# Side-chain swaps in a nanobody against a chelicerate peptidase C1A protein

The target was a peptidase C1A papain C-terminal domain-containing protein from Chelicerata.

Target sequence: MWRGRVPANEDDIIQEIYANGPVQALILVKEDFFLYRSGVYKIMRISETLPSEFRRSGWHSVSILGWGVDRSQYRPIKNWLCANSWGHGWGENGYFRIVRGEDESQIESFVLAVWG

Starting nanobody, numbered sequentially along the chain: DVQLQESGGGLVQAGGSLRLSCAASGSTSKLQERGWWRQAPGKEREFVARILVSVLIDLADSVKGRFTISIDSAENTLALQMNRLKPEDTAVYYCFAEALREYWGQGTQVTVSS

Co-folded model of the target and the binder:
């Protein structure tokens, strides 16, 4: 069953997932995302300094399954845990982690709840 | 609320194995993360292993290849299998869980003698 759009902020998304399970998000995919292998993704900012009219990647739908904090590094990194649809050979066995709380790739801007 | 209780600690010779268990009670169905941290005397608590959203397993570099983390079929018991133990693994091991807040066990002592 479809409920509607989750307000575009970290805490409301967390509360929605906690209460009702995974949500869908539209993210703005750029070229470096195709090369993601592991860890907590954050877009490289080099492409924003390039002149000329480039076509950026398009919008892509992913599932946000949950949230966490990557504590394997000296500085903790807040993340979303997401499922992609590009097969188990991409990313972390078909999953990826992406920075949480910064609207990275607009992951927190267009979030939709789906529940029964 | 979630309550965590560790067991399985003890004294073991270097090269040996131990299996730690963490029994969880209370509202465990919405936990996002379950894991293990450890604290050696005079040191800060450090990450050992976790399971995130029942899908992603992370291990600290110092224990990769030696430790295995799993959730028991009973669903309320988290396990840490520790093989080829070294004296530097000596620490109090804490069970950890998180959803909207953090939950910690009281700790279990692991001592690895040379």
């Amino acid at each position: 069953m479809w409920r509607g759009r989750v307000p575009a902020n970290e805490d409301d998304i967390i509360q929605e997932i906690y209460a009702n399970g995974p949500v869908q998000a539209l993210i703005l995919v750029k070229e470096d995302f195709f090369l993601y292998r592991s860890g907590v993704y954050k877009i490289m900012r080099i492409s924003e300094t390039l002149p000329s009219e480039f076509r950026r990647s398009g919008w892509h739908s992913v599932s946000i399954l949950g949230w966490g904090v990557d504590r394997s590094q000296y500085r903790p990194i807040k993340n979303w845990l997401c499922a992609n649809s590009w097969g188990h050979g991409w990313g972390e066995n078909g999953y990826f982690r992406i920075v949480r709380g910064e609207d990275e790739s607009q992951i927190e801007s267009f979030v939709l709840a789906v529940w029964g | 609320d979630v309550q965590l209780q560790e067991s399985g600690g003890g004294l073991v010779q270097a090269g040996g194995s131990l299996r730690l268990s963490c029994a969880a009670s209370g509202s465990t169905s919405k936990l996002q993360e379950r894991g293990w941290w450890r604290q050696a005397p005079g040191k800060e608590r450090e990450f050992v292993a976790r399971i995130l959203v029942s899908v992603l397993i992370d291990l600290a570099d110092s224990v990769k290849g030696r430790f295995t983390i799993s959730i028991d079929s009973a669903e309320n018991t988290l396990a840490l299998q520790m093989n080829r133990l070294k004296p530097e693994d000596t620490a109090v091991y804490y069970c950890f869980a998180e959803a909207l807040r953090e939950y910690w066990g009281q700790g279990t002592q692991v001592t690895v003698s040379s």

All structures and binding outcomes below were predicted by computation, and none was measured.

## 1. L to H at position 100

Swapping L to H at position 100, in CDR3, caused a large predicted loss against the starting design. The leucine had rested against target Q15, Y18 and W67, where a helix meets a strand. The mutant could not be placed reliably on the target, perhaps because polar histidine suited this largely aromatic patch poorly.

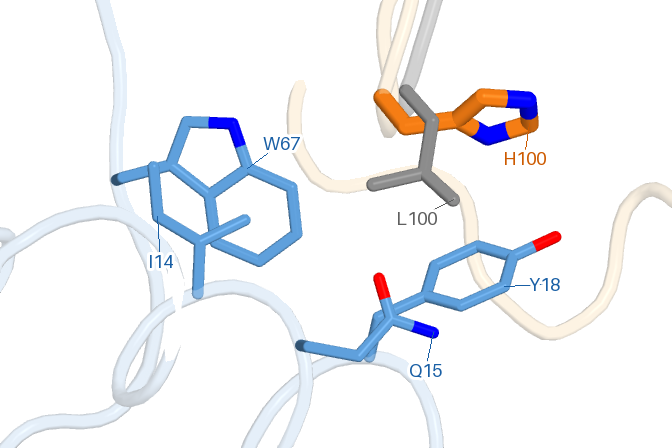
L to H at position 100 beside target I14, Q15, Y18 and W67, with the old side chain gray, the new one orange and target residues blue. Here and below, any dashes link polar atoms that lie close in one sampled model; the text follows the consensus of the predictions, so the two can differ.

## 2. V to E at position 53 and E to Y at position 102

With V to E at position 53 and E to Y at position 102, predicted affinity was far lower, and no dependable binding mode emerged. In CDR2, V53 had touched target L65 and L81, while E102 in CDR3 had only grazed target R71. A carboxylate against two leucines was a plausible cost, but the swaps were not tested apart.

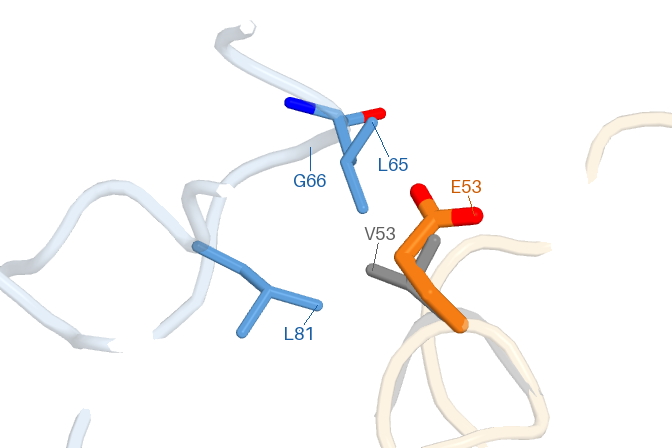
V to E at position 53, near target L65, G66 and L81.

## 3. L to D at position 56 and A to R at position 99

The predicted effect of L to D at position 56 with A to R at position 99 was strongly negative. Binder L56 had lain against target E92 and R97, and binder A99 against target Y18. Aspartate might have been repelled by E92, or arginine crowded by Y18, but the mutant's placement was too uncertain to tell.

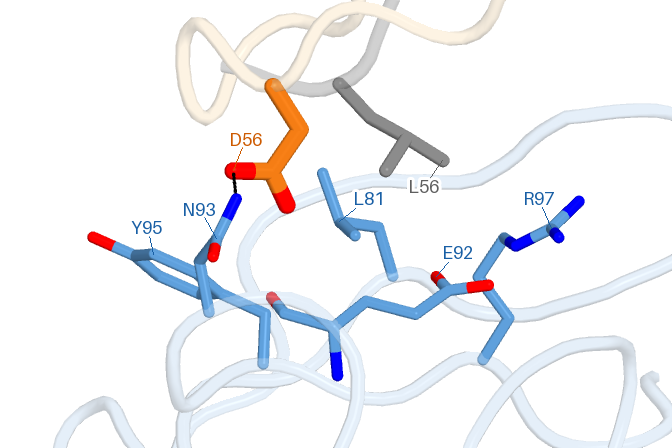
L to D at position 56 among target L81, E92, N93, Y95 and R97.

## 4. K to Y at position 30

Changing K to Y at position 30, in CDR1, produced a large predicted loss and left the complex ill defined. The lysine had leaned on target Y18 and hydrogen-bonded to the backbone of target Y18 and A19. A rigid, neutral tyrosine probably could not reach those helical backbone groups as the flexible amine had.

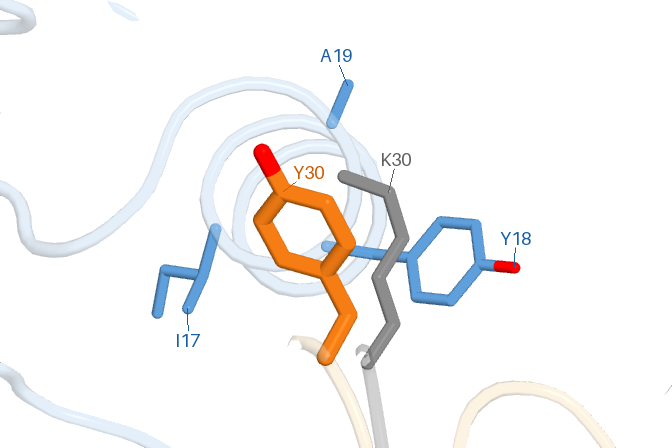
K to Y at position 30, next to target I17, Y18 and A19.

## 5. K to M at position 30 and L to I at position 100

Predicted affinity was much lower for K to M at position 30 combined with L to I at position 100, and no credible complex formed. Both original residues had contacted target Y18. Methionine lacked the lysine's hydrogen-bonding amine, and isoleucine branched closer to the backbone than leucine, so either could have been responsible.

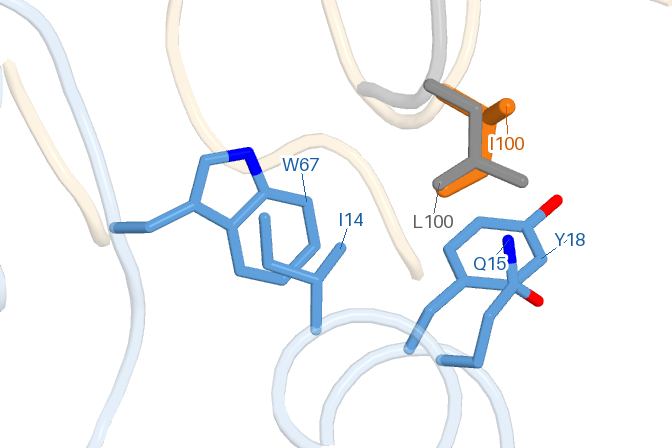
L to I at position 100, with target I14, Q15, Y18 and W67.

## 6. Q to H at position 32 and A to S at position 99

Together, Q to H at position 32 and A to S at position 99 left predicted affinity about the same. In CDR1, H32 kept the glutamine's packing and backbone hydrogen bond with target W67 and added a further hydrogen bond to that residue. Binder S99 touched target Y18 as alanine had. The extra bond brought no evident benefit, and the starting design remained the running best.

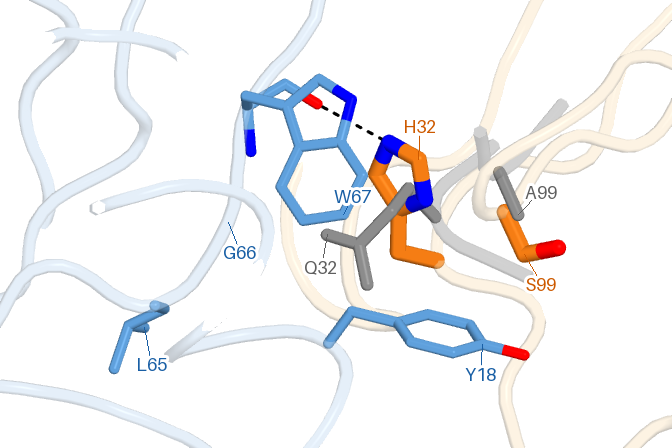
Q to H at position 32 and A to S at position 99, around target Y18, L65, G66 and W67.

## 7. L to F at position 100

The swap of L to F at position 100 had a neutral predicted effect and was not kept. Phenylalanine retained target Y18 and W67 and reached I14 in place of Q15, suggesting room for a large nonpolar group. Losses elsewhere may have offset any benefit: binder L52 left target L81, binder A99 left target Y18, and the salt bridge from binder D58 to target R97 broke.

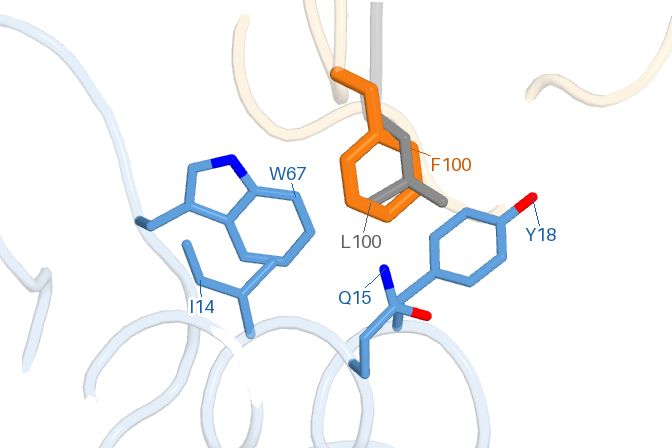
L to F at position 100, facing target I14, Q15, Y18 and W67.

## 8. V to P at position 53 and S to M at position 54

A predicted gain followed V to P at position 53 with S to M at position 54, and this CDR2 mutant became the running best. Proline kept target L81 but gave up L65. Methionine reached target Y95, whereas serine had made no lasting contact.

Elsewhere, binder A99 gained a backbone hydrogen bond to target W67, and binder L52 moved from target L81 to R97. Binder L56 left R97, and binder K30 lost its bond to target A19. The added nonpolar contact may have helped, but neither swap could be credited alone.

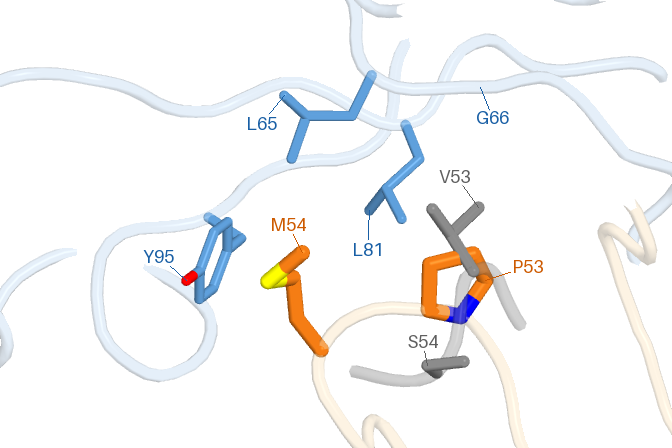
V to P at position 53 and S to M at position 54, beside target L65, G66, L81 and Y95.

## 9. A to S at position 99

On the new running best, A to S at position 99 made no appreciable predicted difference and was set aside. Both residues made the same backbone hydrogen bond to target W67, which apparently had no need of the added hydroxyl.

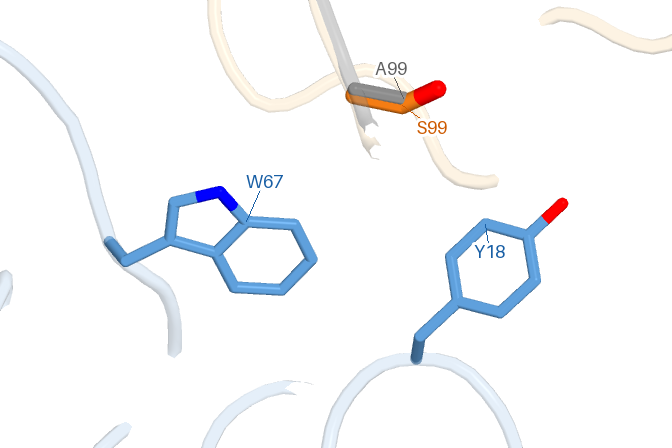
A to S at position 99, near target Y18 and W67.

## 10. P to V at position 53

Predicted affinity was lower after P to V at position 53, so proline stayed. Valine regained target L65 alongside L81. Binder K30 recovered its bond to target A19, and binder V55 and L56 picked up target Y95 and R97, respectively. However, binder M54 lost target Y95, binder L52 lost target R97, and framework F47 lost target S72. These exchanges did not clearly explain the decline.

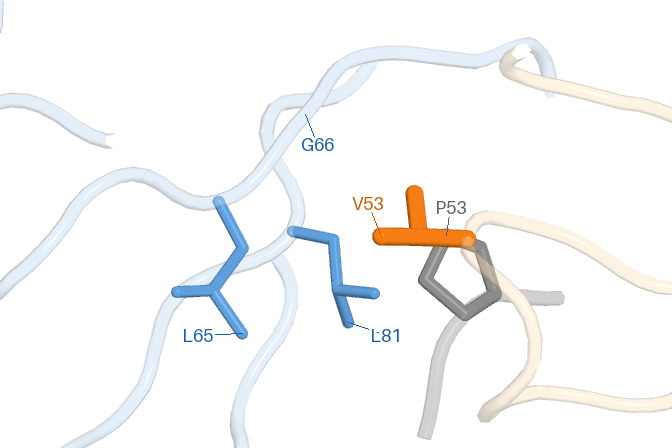
P to V at position 53, with target L65, G66 and L81.

## 11. L to V at position 52 and L to R at position 56

Pairing L to V at position 52 with L to R at position 56 gave a large predicted loss and no trustworthy placement. Binder L52 had contacted target R97, and binder L56 had contacted target E92 and Y95. The shorter valine may have lost reach, or the new arginine may have been repelled by R97 despite the nearby E92.

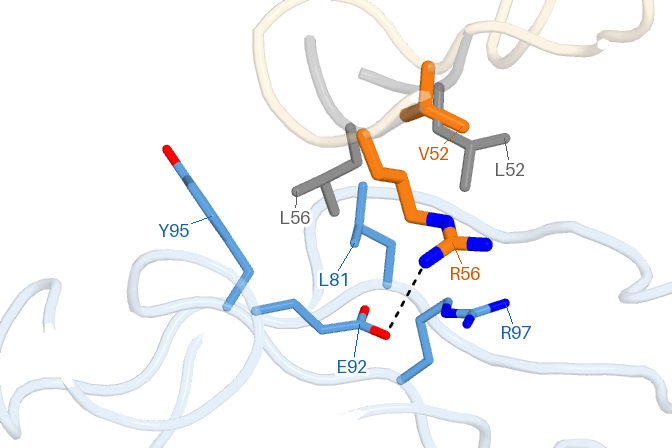
L to V at position 52 and L to R at position 56, among target L81, E92, Y95 and R97.

## 12. L to A at position 100

For L to A at position 100, the predicted effect was sharply negative, with the binder's position unresolved. Leucine had spanned target Y18 and W67, and a lone methyl group was probably too small to cover both rings.

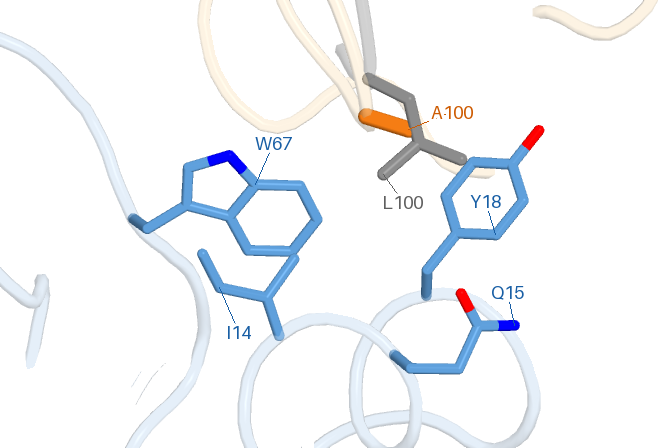
L to A at position 100, opposite target I14, Q15, Y18 and W67.

## 13. L to T at position 100

The mutant with L to T at position 100 had far lower predicted affinity and no reliable fit. Threonine put a short, partly polar side chain where leucine had met target Y18 and W67. With histidine, alanine and phenylalanine, this suggested that the site needed both bulk and nonpolar character.

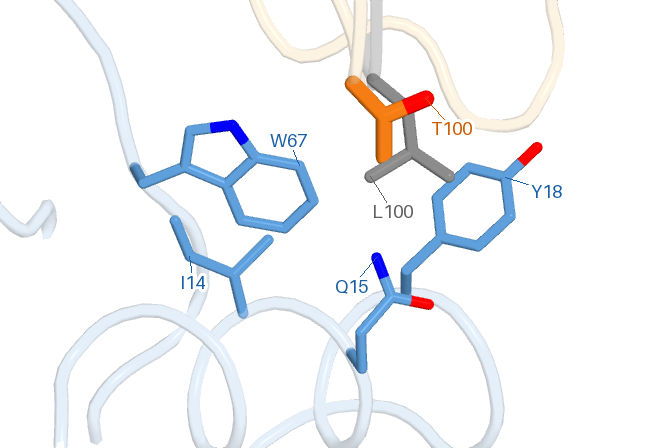
L to T at position 100, beside target I14, Q15, Y18 and W67.

## 14. E to R at position 98

Swapping E to R at position 98, in CDR3, raised predicted affinity and gave a new running best. Glutamate had made no persistent target contact, whereas arginine hydrogen-bonded to the backbone of target W67. Its length and donor groups likely let it reach a strand carbonyl that glutamate could not use.

Binder M54, L56 and A99 gained contacts with target L65, L81 and Y18, respectively. Binder A99 gave up its own bond to W67, and binder F47 and L52 left target S72 and R97.

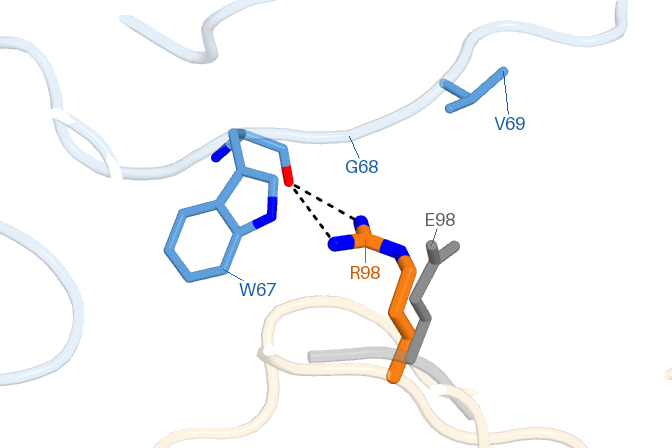
E to R at position 98, along target W67, G68 and V69.

## 15. A to V at position 99

A large predicted loss came from A to V at position 99, which could not be docked with confidence. Alanine had sat against target Y18. Since serine had been tolerated, valine's branched bulk may have crowded that ring or distorted CDR3.

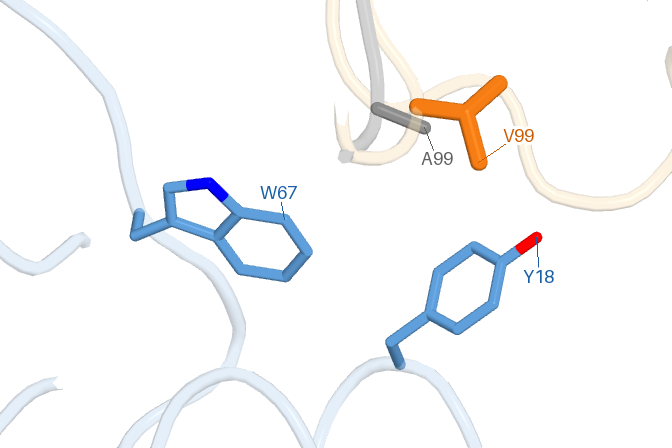
A to V at position 99 near target Y18 and W67, with the mutant laid onto the earlier design's pose.

## 16. Q to Y at position 32

With Q to Y at position 32, predicted affinity fell steeply and the binding mode became uncertain. Glutamine had both lain against target W67 and hydrogen-bonded to its backbone. The larger, stiffer tyrosine probably could not do both in the same space.

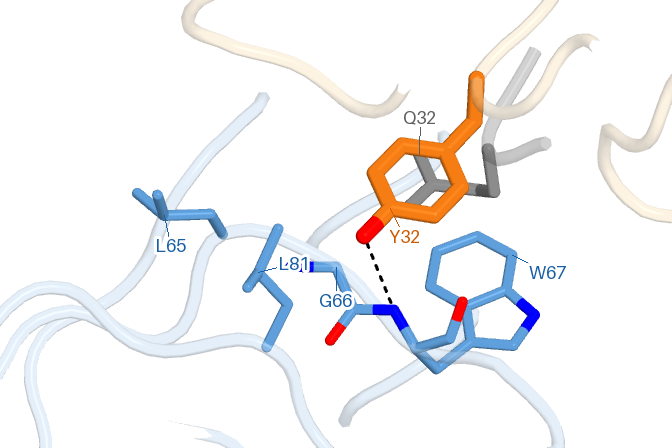
Q to Y at position 32, near target L65, G66, W67 and L81.

## 17. Q to H at position 32

The predicted effect of Q to H at position 32 was heavily negative, and no convincing complex replaced the one in which glutamine held target W67. Histidine had been tolerated in mutant 6, but alongside S99 and before the swaps at positions 53, 54 and 98. With binder R98 now also bonding to W67, a ring may have been harder to accommodate, though this was not isolated.

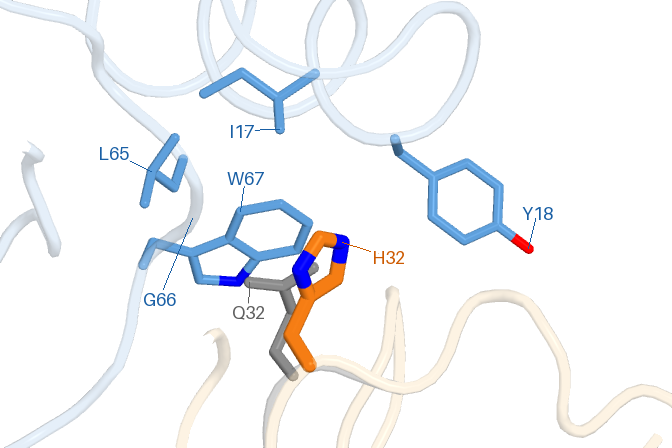
Q to H at position 32, with target I17, Y18, L65, G66 and W67.

## 18. P to V at position 53

Applied to the design carrying R98, P to V at position 53 yielded a predicted gain and became the running best. Valine contacted target L65 and L81, where proline had reached only L81. Binder L52, V55 and L56 gained target L81, Y95 and R97, respectively, while binder M54 left target L65 and Y95 and binder L100 left target Q15.

The same swap had been a predicted loss in mutant 10, which differed only in having E98. The preference at position 53 therefore appeared to depend on CDR3, although the contacts did not reveal how.

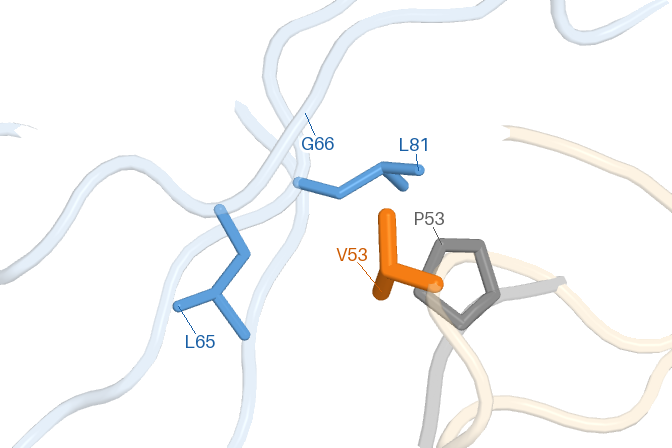
P to V at position 53, against target L65, G66 and L81.

## 19. A to S at position 99

Predicted affinity was essentially unchanged by A to S at position 99. Serine met target Y18 just as alanine had, consistent with a site that accepted either small residue. Alanine was retained.

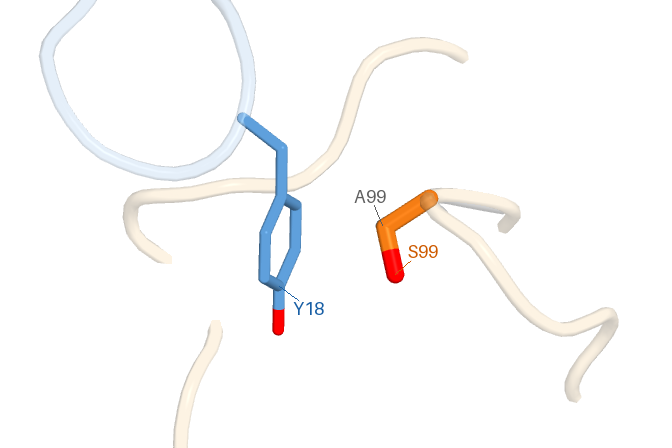
A to S at position 99, next to target Y18.

## The final design and what the predictions favored

Mutant 18 was the best overall, with a confidently modelled interface and far higher predicted affinity than the start. It carried two net swaps, S to M at position 54 and E to R at position 98.

Final sequence: DVQLQESGGGLVQAGGSLRLSCAASGSTSKLQERGWWRQAPGKEREFVARILVMVLIDLADSVKGRFTISIDSAENTLALQMNRLKPEDTAVYYCFARALREYWGQGTQVTVSS

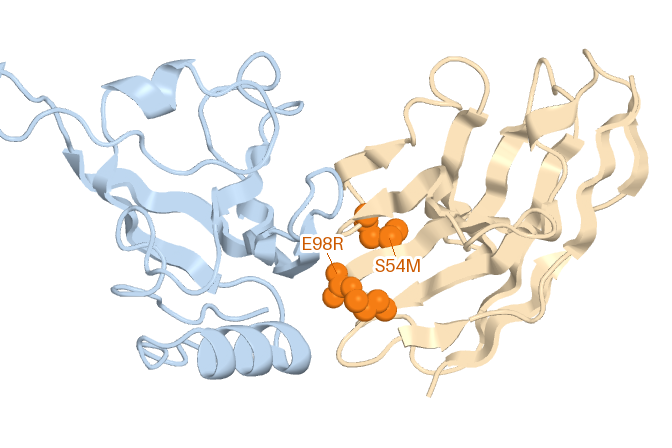
The whole final complex, with the target pale blue, the binder pale orange and the side chains that differ from the start as orange spheres.

The predictions favored a binder that engaged target Y18 and W67 with both nonpolar packing and hydrogen bonds to their backbone. Long, flexible donors suited the bonds: binder K30 reached target Y18 and A19, while binder Q32 and R98 reached W67. Binder position 100 needed a large nonpolar side chain, leucine or phenylalanine, and position 99 a small one, alanine or serine.

In CDR2, they favored nonpolar L52, V53, V55 and L56 over target L65, L81, Y95 and R97. Binder R50 bonded to the backbone of target V69 and binder D58 formed a salt bridge with target R97, though neither was varied. Binder M54 had no steady contact in the final complex, so its contribution remained uncertain.

The predictions argued against tyrosine at binder positions 30 and 32, histidine at 32 in the later design, valine at 99, and small or polar residues at 100. Charged residues at 53 and 56 also looked best avoided, although they were tried only alongside other swaps.